# Study questions: a nanobody against a PqqD family protein

The surface covered by this binder is an edge where strands meet a helix. The strands offer a mix of hydrophobic side chains and open backbone, the helix adds a greasy patch, and acidic residues are scattered around both. The target is a PqqD family protein from Sphingomonas, and the binder is a nanobody, which reaches it mainly through its third loop, CDR3, with help from CDR2. All structures and binding effects here, plausible as they may be, are computed predictions, not measurements.

Target sequence: MTIRQAAIGPDTIVVRNPDMPATCVDEELVILNVETGRYVGLDSIGRRIWDAIEMPTRVGDLCTSLAREFRGDAAAVEEDTTAFLHELAREALIGIQA

Starting nanobody: QVQLQESGGGLVQAGGSLRLSCAASGNTFRISVMGWYRQAPGKERELVASILRTGITNYADSVKGRFTISRDNAKNTVYLQMNSLKPEDTAVYYCAAARSNGFYYFNGDEDDYDYWGQGTQVTVSS

The two are predicted to dock like this:
Amino acid sequence: MTIRQAAIGPDTIVVRNPDMPATCVDEELVILNVETGRYVGLDSIGRRIWDAIEMPTRVGDLCTSLAREFRGDAAAVEEDTTAFLHELAREALIGIQA
Amino acid sequence: QVQLQESGGGLVQAGGSLRLSCAASGNTFRISVMGWYRQAPGKERELVASILRTGITNYADSVKGRFTISRDNAKNTVYLQMNSLKPEDTAVYYCAAARSNGFYYFNGDEDDYDYWGQGTQVTVSS
Repeated sequence: MTIRQAAIGPDTIVVRNPDMPATCVDEELVILNVETGRYVGLDSIGRRIWDAIEMPTRVGDLCTSLAREFRGDAAAVEEDTTAFLHELAREALIGIQA
Repeated sequence: QVQLQESGGGLVQAGGSLRLSCAASGNTFRISVMGWYRQAPGKERELVASILRTGITNYADSVKGRFTISRDNAKNTVYLQMNSLKPEDTAVYYCAAARSNGFYYFNGDEDDYDYWGQGTQVTVSS
């Protein structure tokens, strides 16, 4: 099943799942998915995005902020950020609100 | 694209030691996990050890205390020091690496790795 989970788009709100144990190592984060037993790593860029969504966050606003911070092409930033958020959602590390 | 090149395999008597090396070349940006897998004839490929860029390691139970994985990030090279080798360690050893898009698995399955080497034979005689 490769259908986008709840179709992450600019108006989508994402929120972190607070119930997953995590530890910092350098600028990276290692999270234990307690439901699957898998260890998920977030590299320094992923960790920065993770910190940016501590509070419920509109994806469009997130992507705009990241494109400005990294001076990146807006479409490429949106594509990469959306793919990253889908991975987090797949592991239930974030929730998605319409 | 990333190319992985293993070296250091060979024939060794039981109780002996070998050191495997794997150098990554090409676009090595954000290679967050490197590791070693092995496959004996007729068996599935299995994890031996993996190491994060940060130095955190993971070992299969069958090699704990005998094998040591290490990593030189400046050279994009991972090493496997194999001590107290047993005939059961005989296999083709494959280097593997995963690129992060911000997200990666530390204890992932074979399918979670993006790049694989050609393998190096390790044969342990009794």

Numbering runs sequentially along each chain, so the nanobody numbers follow no antibody scheme.

In the starting model, the binder's Phe103 sits on the target's Val40, Phe84, Glu87, Leu88 and Glu91. Its Tyr104 and Phe106 pair backbone to backbone with the target's Gly41 and Tyr39, and its Arg53, in CDR2, forms a salt bridge with the target's Glu28. This design is the first incumbent. Each design below is compared with the incumbent of its moment.

## Asn101Lys/Gly102Lys/Phe106Leu

Is the Asn101Lys/Gly102Lys/Phe106Leu variant a stronger or weaker binder than the incumbent? Stronger, by prediction, and it becomes the new incumbent.

All three mutations are in CDR3. Asn101 has only a marginal contact with the target's Phe84, whereas Lys101 gains a backbone-to-backbone hydrogen bond with Asp43. Position 102 keeps its backbone bond to Asp43, and the new lysine side chain also lies against Ile45 and Phe84. Leu106 keeps the backbone pairing with Tyr39 and touches Val30, Val40 and Gly41 as well. Positive charge near the acidic Asp43 may help, but the three mutations cannot be credited separately.

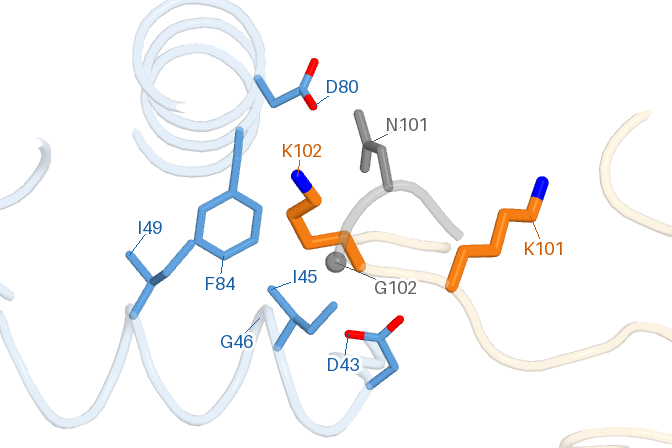
Close-up of Asn101Lys and Gly102Lys near the target's Asp43, Ile45 and Phe84, with old side chains in gray, new ones in orange and target residues in blue. Here and below, any dashes link polar atoms that lie close in one sampled model; a bond that most other predictions lack is treated as absent in the text.

## Ser100Asn/Tyr105Phe

What's the effect of Ser100Asn/Tyr105Phe on predicted binding to the target? Negative, and heavily so; the incumbent stays.

Both positions are in CDR3. In the incumbent, Ser100 hydrogen-bonds to the target's Glu28, while Tyr105 packs against Arg38, Val40 and Glu91 and also hydrogen-bonds to Glu91. With the mutations, the model finds no placement it can trust. One likely contributor is the hydroxyl that phenylalanine lacks, which leaves nothing to bond with Glu91, though Ser100Asn may share the blame.

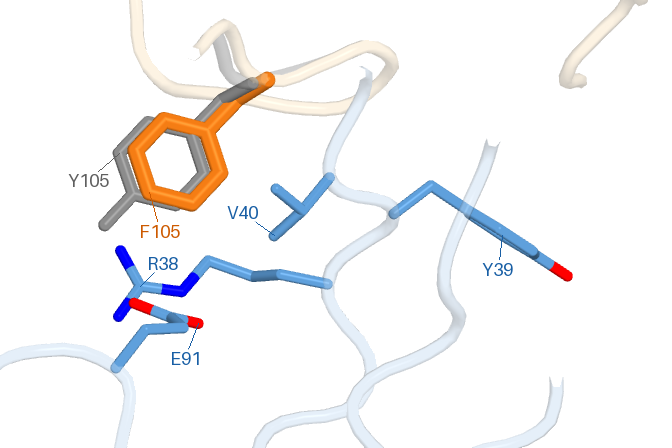
Close-up of Tyr105Phe with the target's Arg38, Tyr39, Val40 and Glu91.

## Tyr104Met

Would you be so kind as to tell me whether the Tyr104Met variant is predicted to bind the target more tightly or more loosely than the incumbent does? Far more loosely, unfortunately, so the incumbent is kept.

Tyr104, in the middle of CDR3, pairs through its backbone with the target's Gly41 and rests its side chain on Gly41 and Leu42. With methionine there, the predicted complex loses any dependable arrangement. As this is a single mutation, the drop belongs to it alone. The contacts do not say why, since methionine is hydrophobic too.

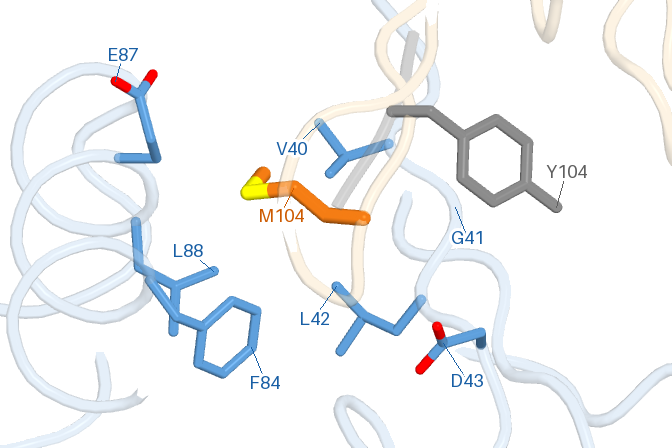
Close-up of Tyr104Met with the target's Gly41, Leu42 and Asp43 among the residues drawn.

## Thr54Ile/Tyr104Phe/Leu106Val

Good or bad for predicted binding: Thr54Ile/Tyr104Phe/Leu106Val? Bad, by a large margin, and the incumbent is unchanged.

Thr54, in CDR2, touches the target's Val25. In CDR3, Tyr104 sits on Gly41 and Leu42, and Leu106 covers Val30, Tyr39, Val40 and Gly41. None of these contacts can be relied on in the variant, whose modelled position is uncertain. Valine is smaller than leucine and may fill the space at 106 less well, but with three mutations at once that remains a guess.

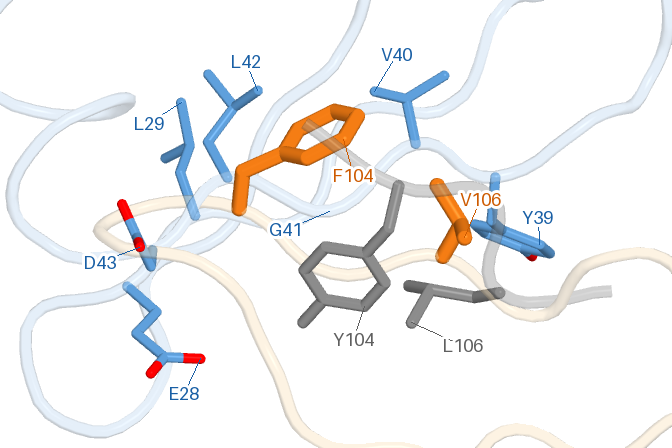
Close-up of Tyr104Phe and Leu106Val, the variant laid onto the earlier design's pose, with the target's Tyr39, Val40, Gly41 and Leu42 among the residues drawn.

## Lys101Asn/Lys102Gly/Tyr104Phe

Statement: Lys101Asn/Lys102Gly/Tyr104Phe would impair recognition of the target. True? True, recognition is predicted to be badly impaired, and the incumbent holds its place.

Two of these CDR3 mutations restore starting residues. The incumbent's Lys101 and Lys102 both bond to the target's Asp43 through their backbones, and the side chain of Lys102 also covers Ile45 and Phe84. The variant yields no reliable binding mode. Removing two positive charges beside an acidic residue plausibly hurts, but Tyr104Phe changes at the same time.

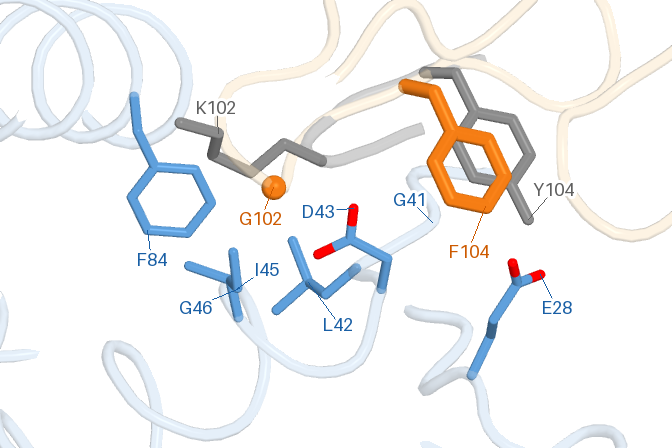
Close-up of Lys102Gly and Tyr104Phe with the target's Gly41, Leu42, Asp43, Ile45 and Phe84 among the residues drawn.

## Tyr104Ile

Does the Tyr104Ile variant represent an improvement in predicted binding to the target? Yes, an improvement, and it is carried forward as the incumbent.

Ile104 keeps the backbone pairing with the target's Gly41 and still touches that residue, but gives up the contact with Leu42. Elsewhere, the binder's Leu52, in CDR2, now lies against Tyr39. A compact hydrophobic side chain may suit this spot, yet methionine fails here, so greasiness alone is not enough, and the contacts leave the gain only partly explained.

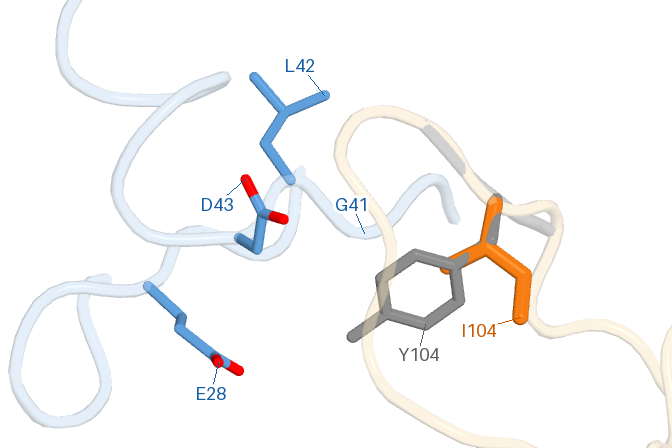
Close-up of Tyr104Ile with the target's Glu28, Gly41, Leu42 and Asp43.

## Phe29Ser/Ile56Tyr/Ala98Met

Is the Phe29Ser/Ile56Tyr/Ala98Met variant a stronger or weaker binder than the incumbent? Stronger, according to the prediction, and it takes over as the incumbent.

Position 29, in CDR1, and position 98, at the start of CDR3, have no lasting contact with the target before or after. Position 56, in CDR2, rests on the target's Tyr39 either way, and tyrosine may add ring-to-ring contact there. Thr54 also picks up Val30. These are small changes, and they do not show which mutation matters.

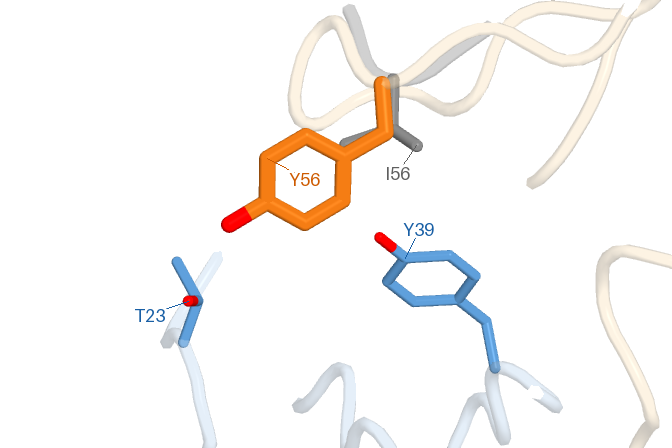
Close-up of Ile56Tyr with the target's Thr23 and Tyr39.

## Arg53Asp

What's the effect of Arg53Asp on predicted binding to the target? Negative, strongly so, and the incumbent remains.

Arg53, in CDR2, packs on the target's Val25 and forms a salt bridge with Glu28. Asp53 still touches Val25, but the salt bridge is gone. The likely reason is charge: an attractive pair becomes two negative side chains facing each other. With only one mutation, the loss can be assigned to this position.

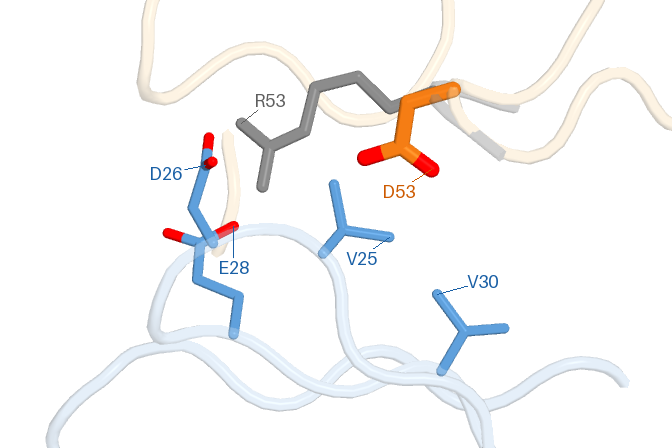
Close-up of Arg53Asp with the target's Val25, Asp26, Glu28 and Val30.

## Phe103Leu/Tyr105Phe/Leu106Tyr

Would you kindly say whether the Phe103Leu/Tyr105Phe/Leu106Tyr variant is predicted to bind more tightly or more loosely than the incumbent? Much more loosely, and the incumbent stands.

These CDR3 neighbours carry much of the interface. Phe103 covers the target's Val40, Leu42, Phe84, Glu87 and Leu88; Tyr105 packs on Arg38, Val40 and Glu91 and bonds to Glu91; Leu106 spans Val30, Tyr39, Val40 and Gly41. The altered trio gives no trustworthy pose. Losing the aromatic ring at 103 may weaken the hydrophobic contact, but the design cannot separate the three effects.

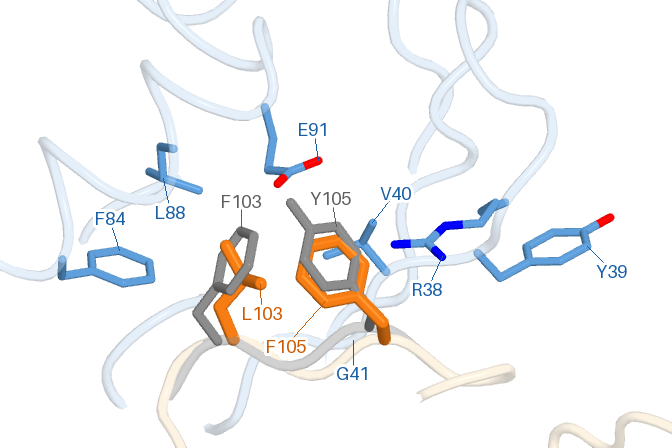
Close-up of Phe103Leu and Tyr105Phe with the target's Arg38, Val40, Phe84, Leu88 and Glu91 among the residues drawn.

## Phe103Val

Good or bad for predicted binding: Phe103Val? Bad, and severely; the incumbent is retained.

Here position 103 is tested alone. Phenylalanine spreads over the target's Val40, Leu42, Phe84, Glu87 and Leu88, and with valine the model cannot settle the complex. Valine is hydrophobic but much smaller and has no ring, so it probably covers too little of this patch.

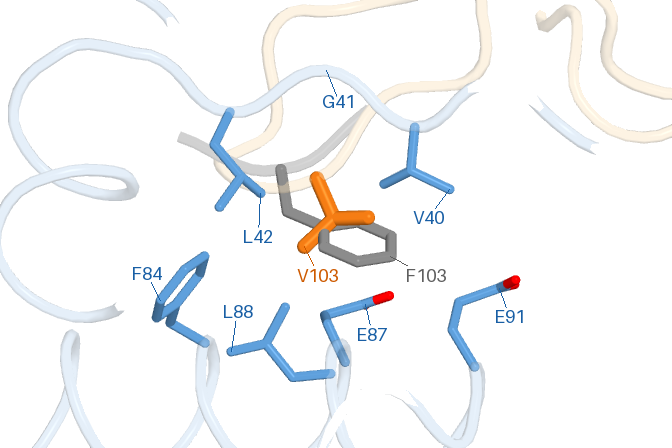
Close-up of Phe103Val with the target's Val40, Leu42, Phe84, Glu87 and Leu88 among the residues drawn.

## Lys102Val

Statement: Lys102Val would impair recognition of the target. True? True, the prediction is a large impairment, and the incumbent stays put.

Lys102 bonds to the target's Asp43 through its backbone and lies on Ile45 and Phe84. Val102 touches Asp80 instead, and the whole binder shifts. Tyr56 gains Val30, but Arg53 loses Val25, Ser100 loses its bond to Glu28 and Lys101 loses its bond to Asp43. Valine's lack of positive charge on this partly acidic surface is a plausible cause.

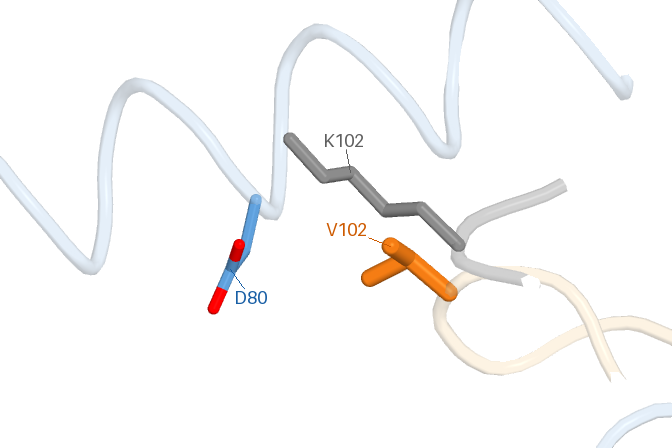
Close-up of Lys102Val with the target's Asp80, the old binder laid onto the new pose.

## Ser100Lys/Phe103Thr/Asn107Asp

Does the Ser100Lys/Phe103Thr/Asn107Asp variant represent an improvement in predicted binding to the target? No, a marked regression, and the incumbent is not replaced.

In the incumbent, Ser100 bonds to the target's Glu28, Phe103 covers the hydrophobic patch, and the side chain of Asn107 bonds to the backbone of Gly37 and Tyr39 while packing on Arg38. No dependable pose survives the mutations. Threonine is small and partly polar, a poor match for the greasy patch, though the other two mutations may also contribute.

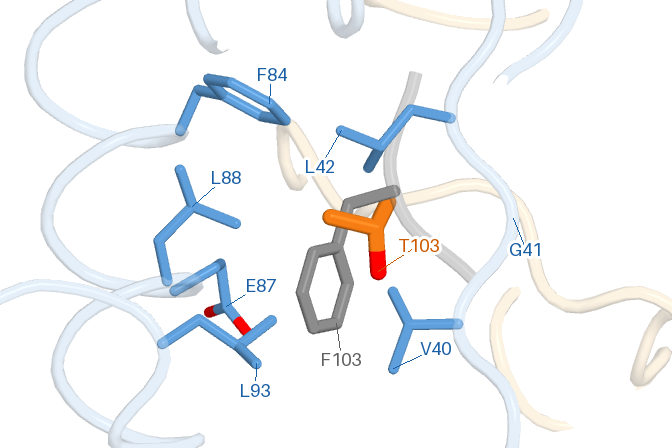
Close-up of Phe103Thr with the target's Val40, Leu42, Phe84, Glu87 and Leu88 among the residues drawn.

## Lys101Asn/Ile104Tyr/Leu106Phe

Is the Lys101Asn/Ile104Tyr/Leu106Phe variant a stronger or weaker binder than the incumbent? Weaker, by a wide predicted margin, so the incumbent continues.

All three mutations bring back starting residues in CDR3. They replace a lysine whose backbone bonds to the target's Asp43, an isoleucine paired with Gly41, and a leucine touching Val30, Tyr39, Val40 and Gly41. The model is left without a clear binding position. Phenylalanine's bulk may fit poorly at 106 in the present loop, but the mutations are not separated.

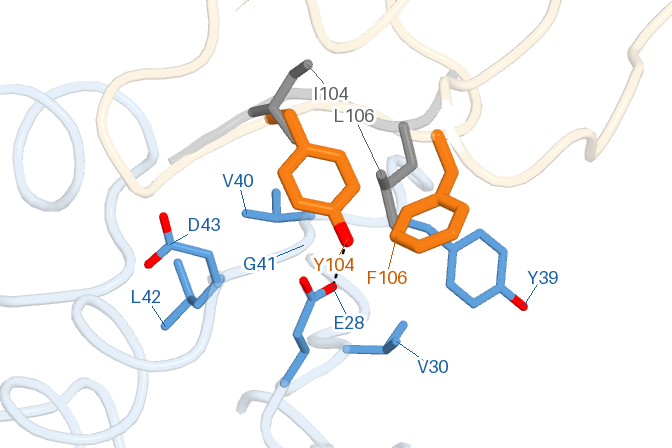
Close-up of Ile104Tyr and Leu106Phe with the target's Val30, Tyr39, Val40 and Gly41 among the residues drawn.

## Arg30Asp/Thr54Tyr/Phe103Ile

What's the effect of Arg30Asp/Thr54Tyr/Phe103Ile on predicted binding to the target? Negative, and by a lot; the incumbent stays.

Arg30, in CDR1, only grazes the target's Glu28 and Asp43. Thr54, in CDR2, touches Val25 and Val30, and Phe103 covers its usual patch. The variant's placement is unresolved. Aspartate at 30 would put negative charge near two acidic residues, a probable handicap, while the ring is lost at 103; their shares are unknown.

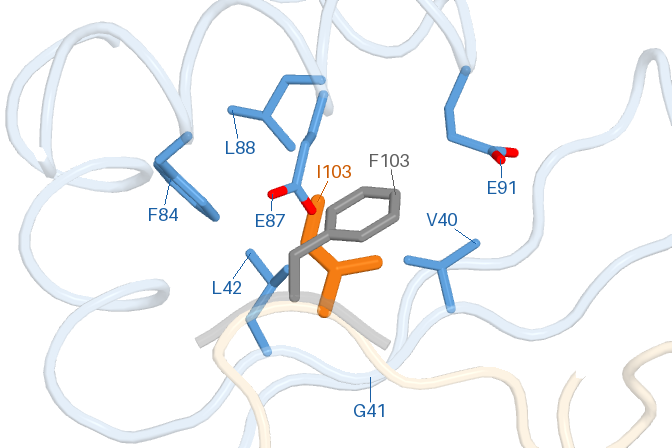
Close-up of Phe103Ile with the target's Val40, Leu42, Phe84, Glu87 and Leu88 among the residues drawn.

## Arg30Lys/Ser100Tyr/Asn107Glu

Could you tell me whether the Arg30Lys/Ser100Tyr/Asn107Glu variant is predicted to bind the target more tightly or more loosely than the incumbent? Considerably more loosely, and the incumbent is kept.

Lys30 has no lasting contact. Tyr100 packs on the target's Asp43 but no longer bonds to Glu28. Glu107 loses the bonds to the backbone of Gly37 and Tyr39, keeping only a faint touch on Arg38. Arg53 also loses Val25, and Lys101 and Lys102 lose their bonds to Asp43. The larger side chain at 100 may disturb the loop, but the cause could lie in any of the three.

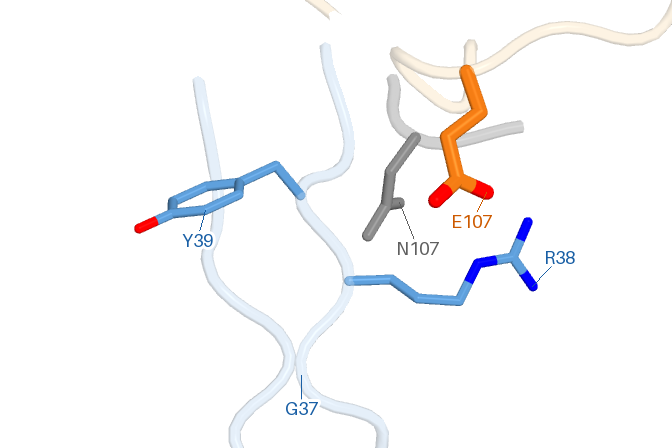
Close-up of Asn107Glu with the target's Gly37, Arg38 and Tyr39.

## Ser32Ala/Asp112Tyr

Good or bad for predicted binding: Ser32Ala/Asp112Tyr? Good, and the variant becomes the incumbent.

Neither position, 32 in CDR1 or 112 in CDR3, has a steady contact with the target before or after the mutations. The one recorded gain is that Asn107 now also packs on the target's Tyr39. That is too little to explain the improvement, or to divide it between the two.

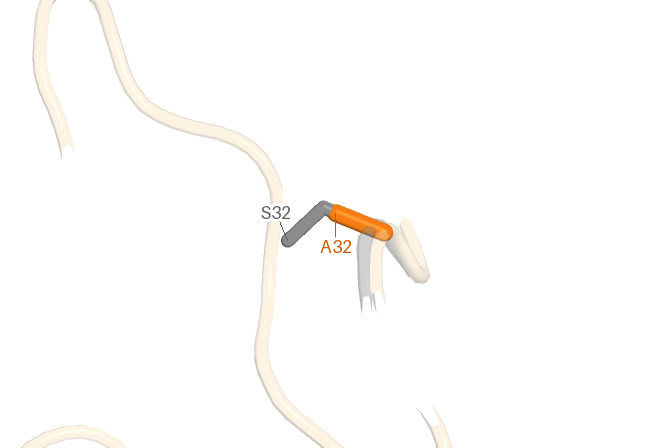
Close-up of Ser32Ala, with no target residue close enough to be drawn.

## The final design

The last incumbent is the best design overall, predicted to bind far more strongly than the starting nanobody.

Final sequence: QVQLQESGGGLVQAGGSLRLSCAASGNTSRIAVMGWYRQAPGKERELVASILRTGYTNYADSVKGRFTISRDNAKNTVYLQMNSLKPEDTAVYYCAAMRSKKFIYLNGDEDYYDYWGQGTQVTVSS

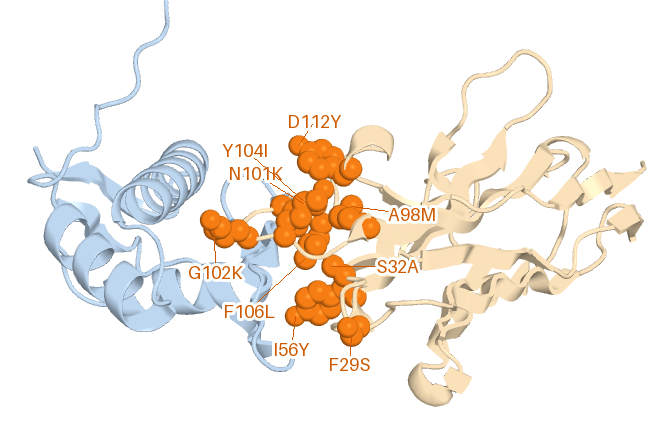
The whole final complex, with the target in pale blue, the binder in pale orange and the side chains that differ from the start as orange spheres.

## What this target wants from a binder

The predictions favor a large aromatic residue at 103, over the target's Val40, Leu42, Phe84, Glu87 and Leu88. Valine fails there alone, and leucine, isoleucine and threonine fail in company. Next to it, isoleucine at 104 beats tyrosine, while methionine does badly. Tyrosine at 105 and leucine at 106 look worth keeping, though their replacements were only tried alongside other mutations.

Positive charge suits the acidic parts of the surface. Arginine at 53, facing Glu28, and lysine at 102, near Asp43, are each supported by a single mutation that fails. Lysine at 101 has weaker support, from combinations only. Serine at 100 and asparagine at 107 supply hydrogen bonds, and every design that replaces either is predicted to do much worse, always with other mutations present.

What to avoid, then, is negative charge opposite Glu28, and small or polar side chains over the hydrophobic patch. Some helpful mutations, such as those at 32 and 112, lie away from any steady contact, a reminder that contacts alone do not account for every predicted gain.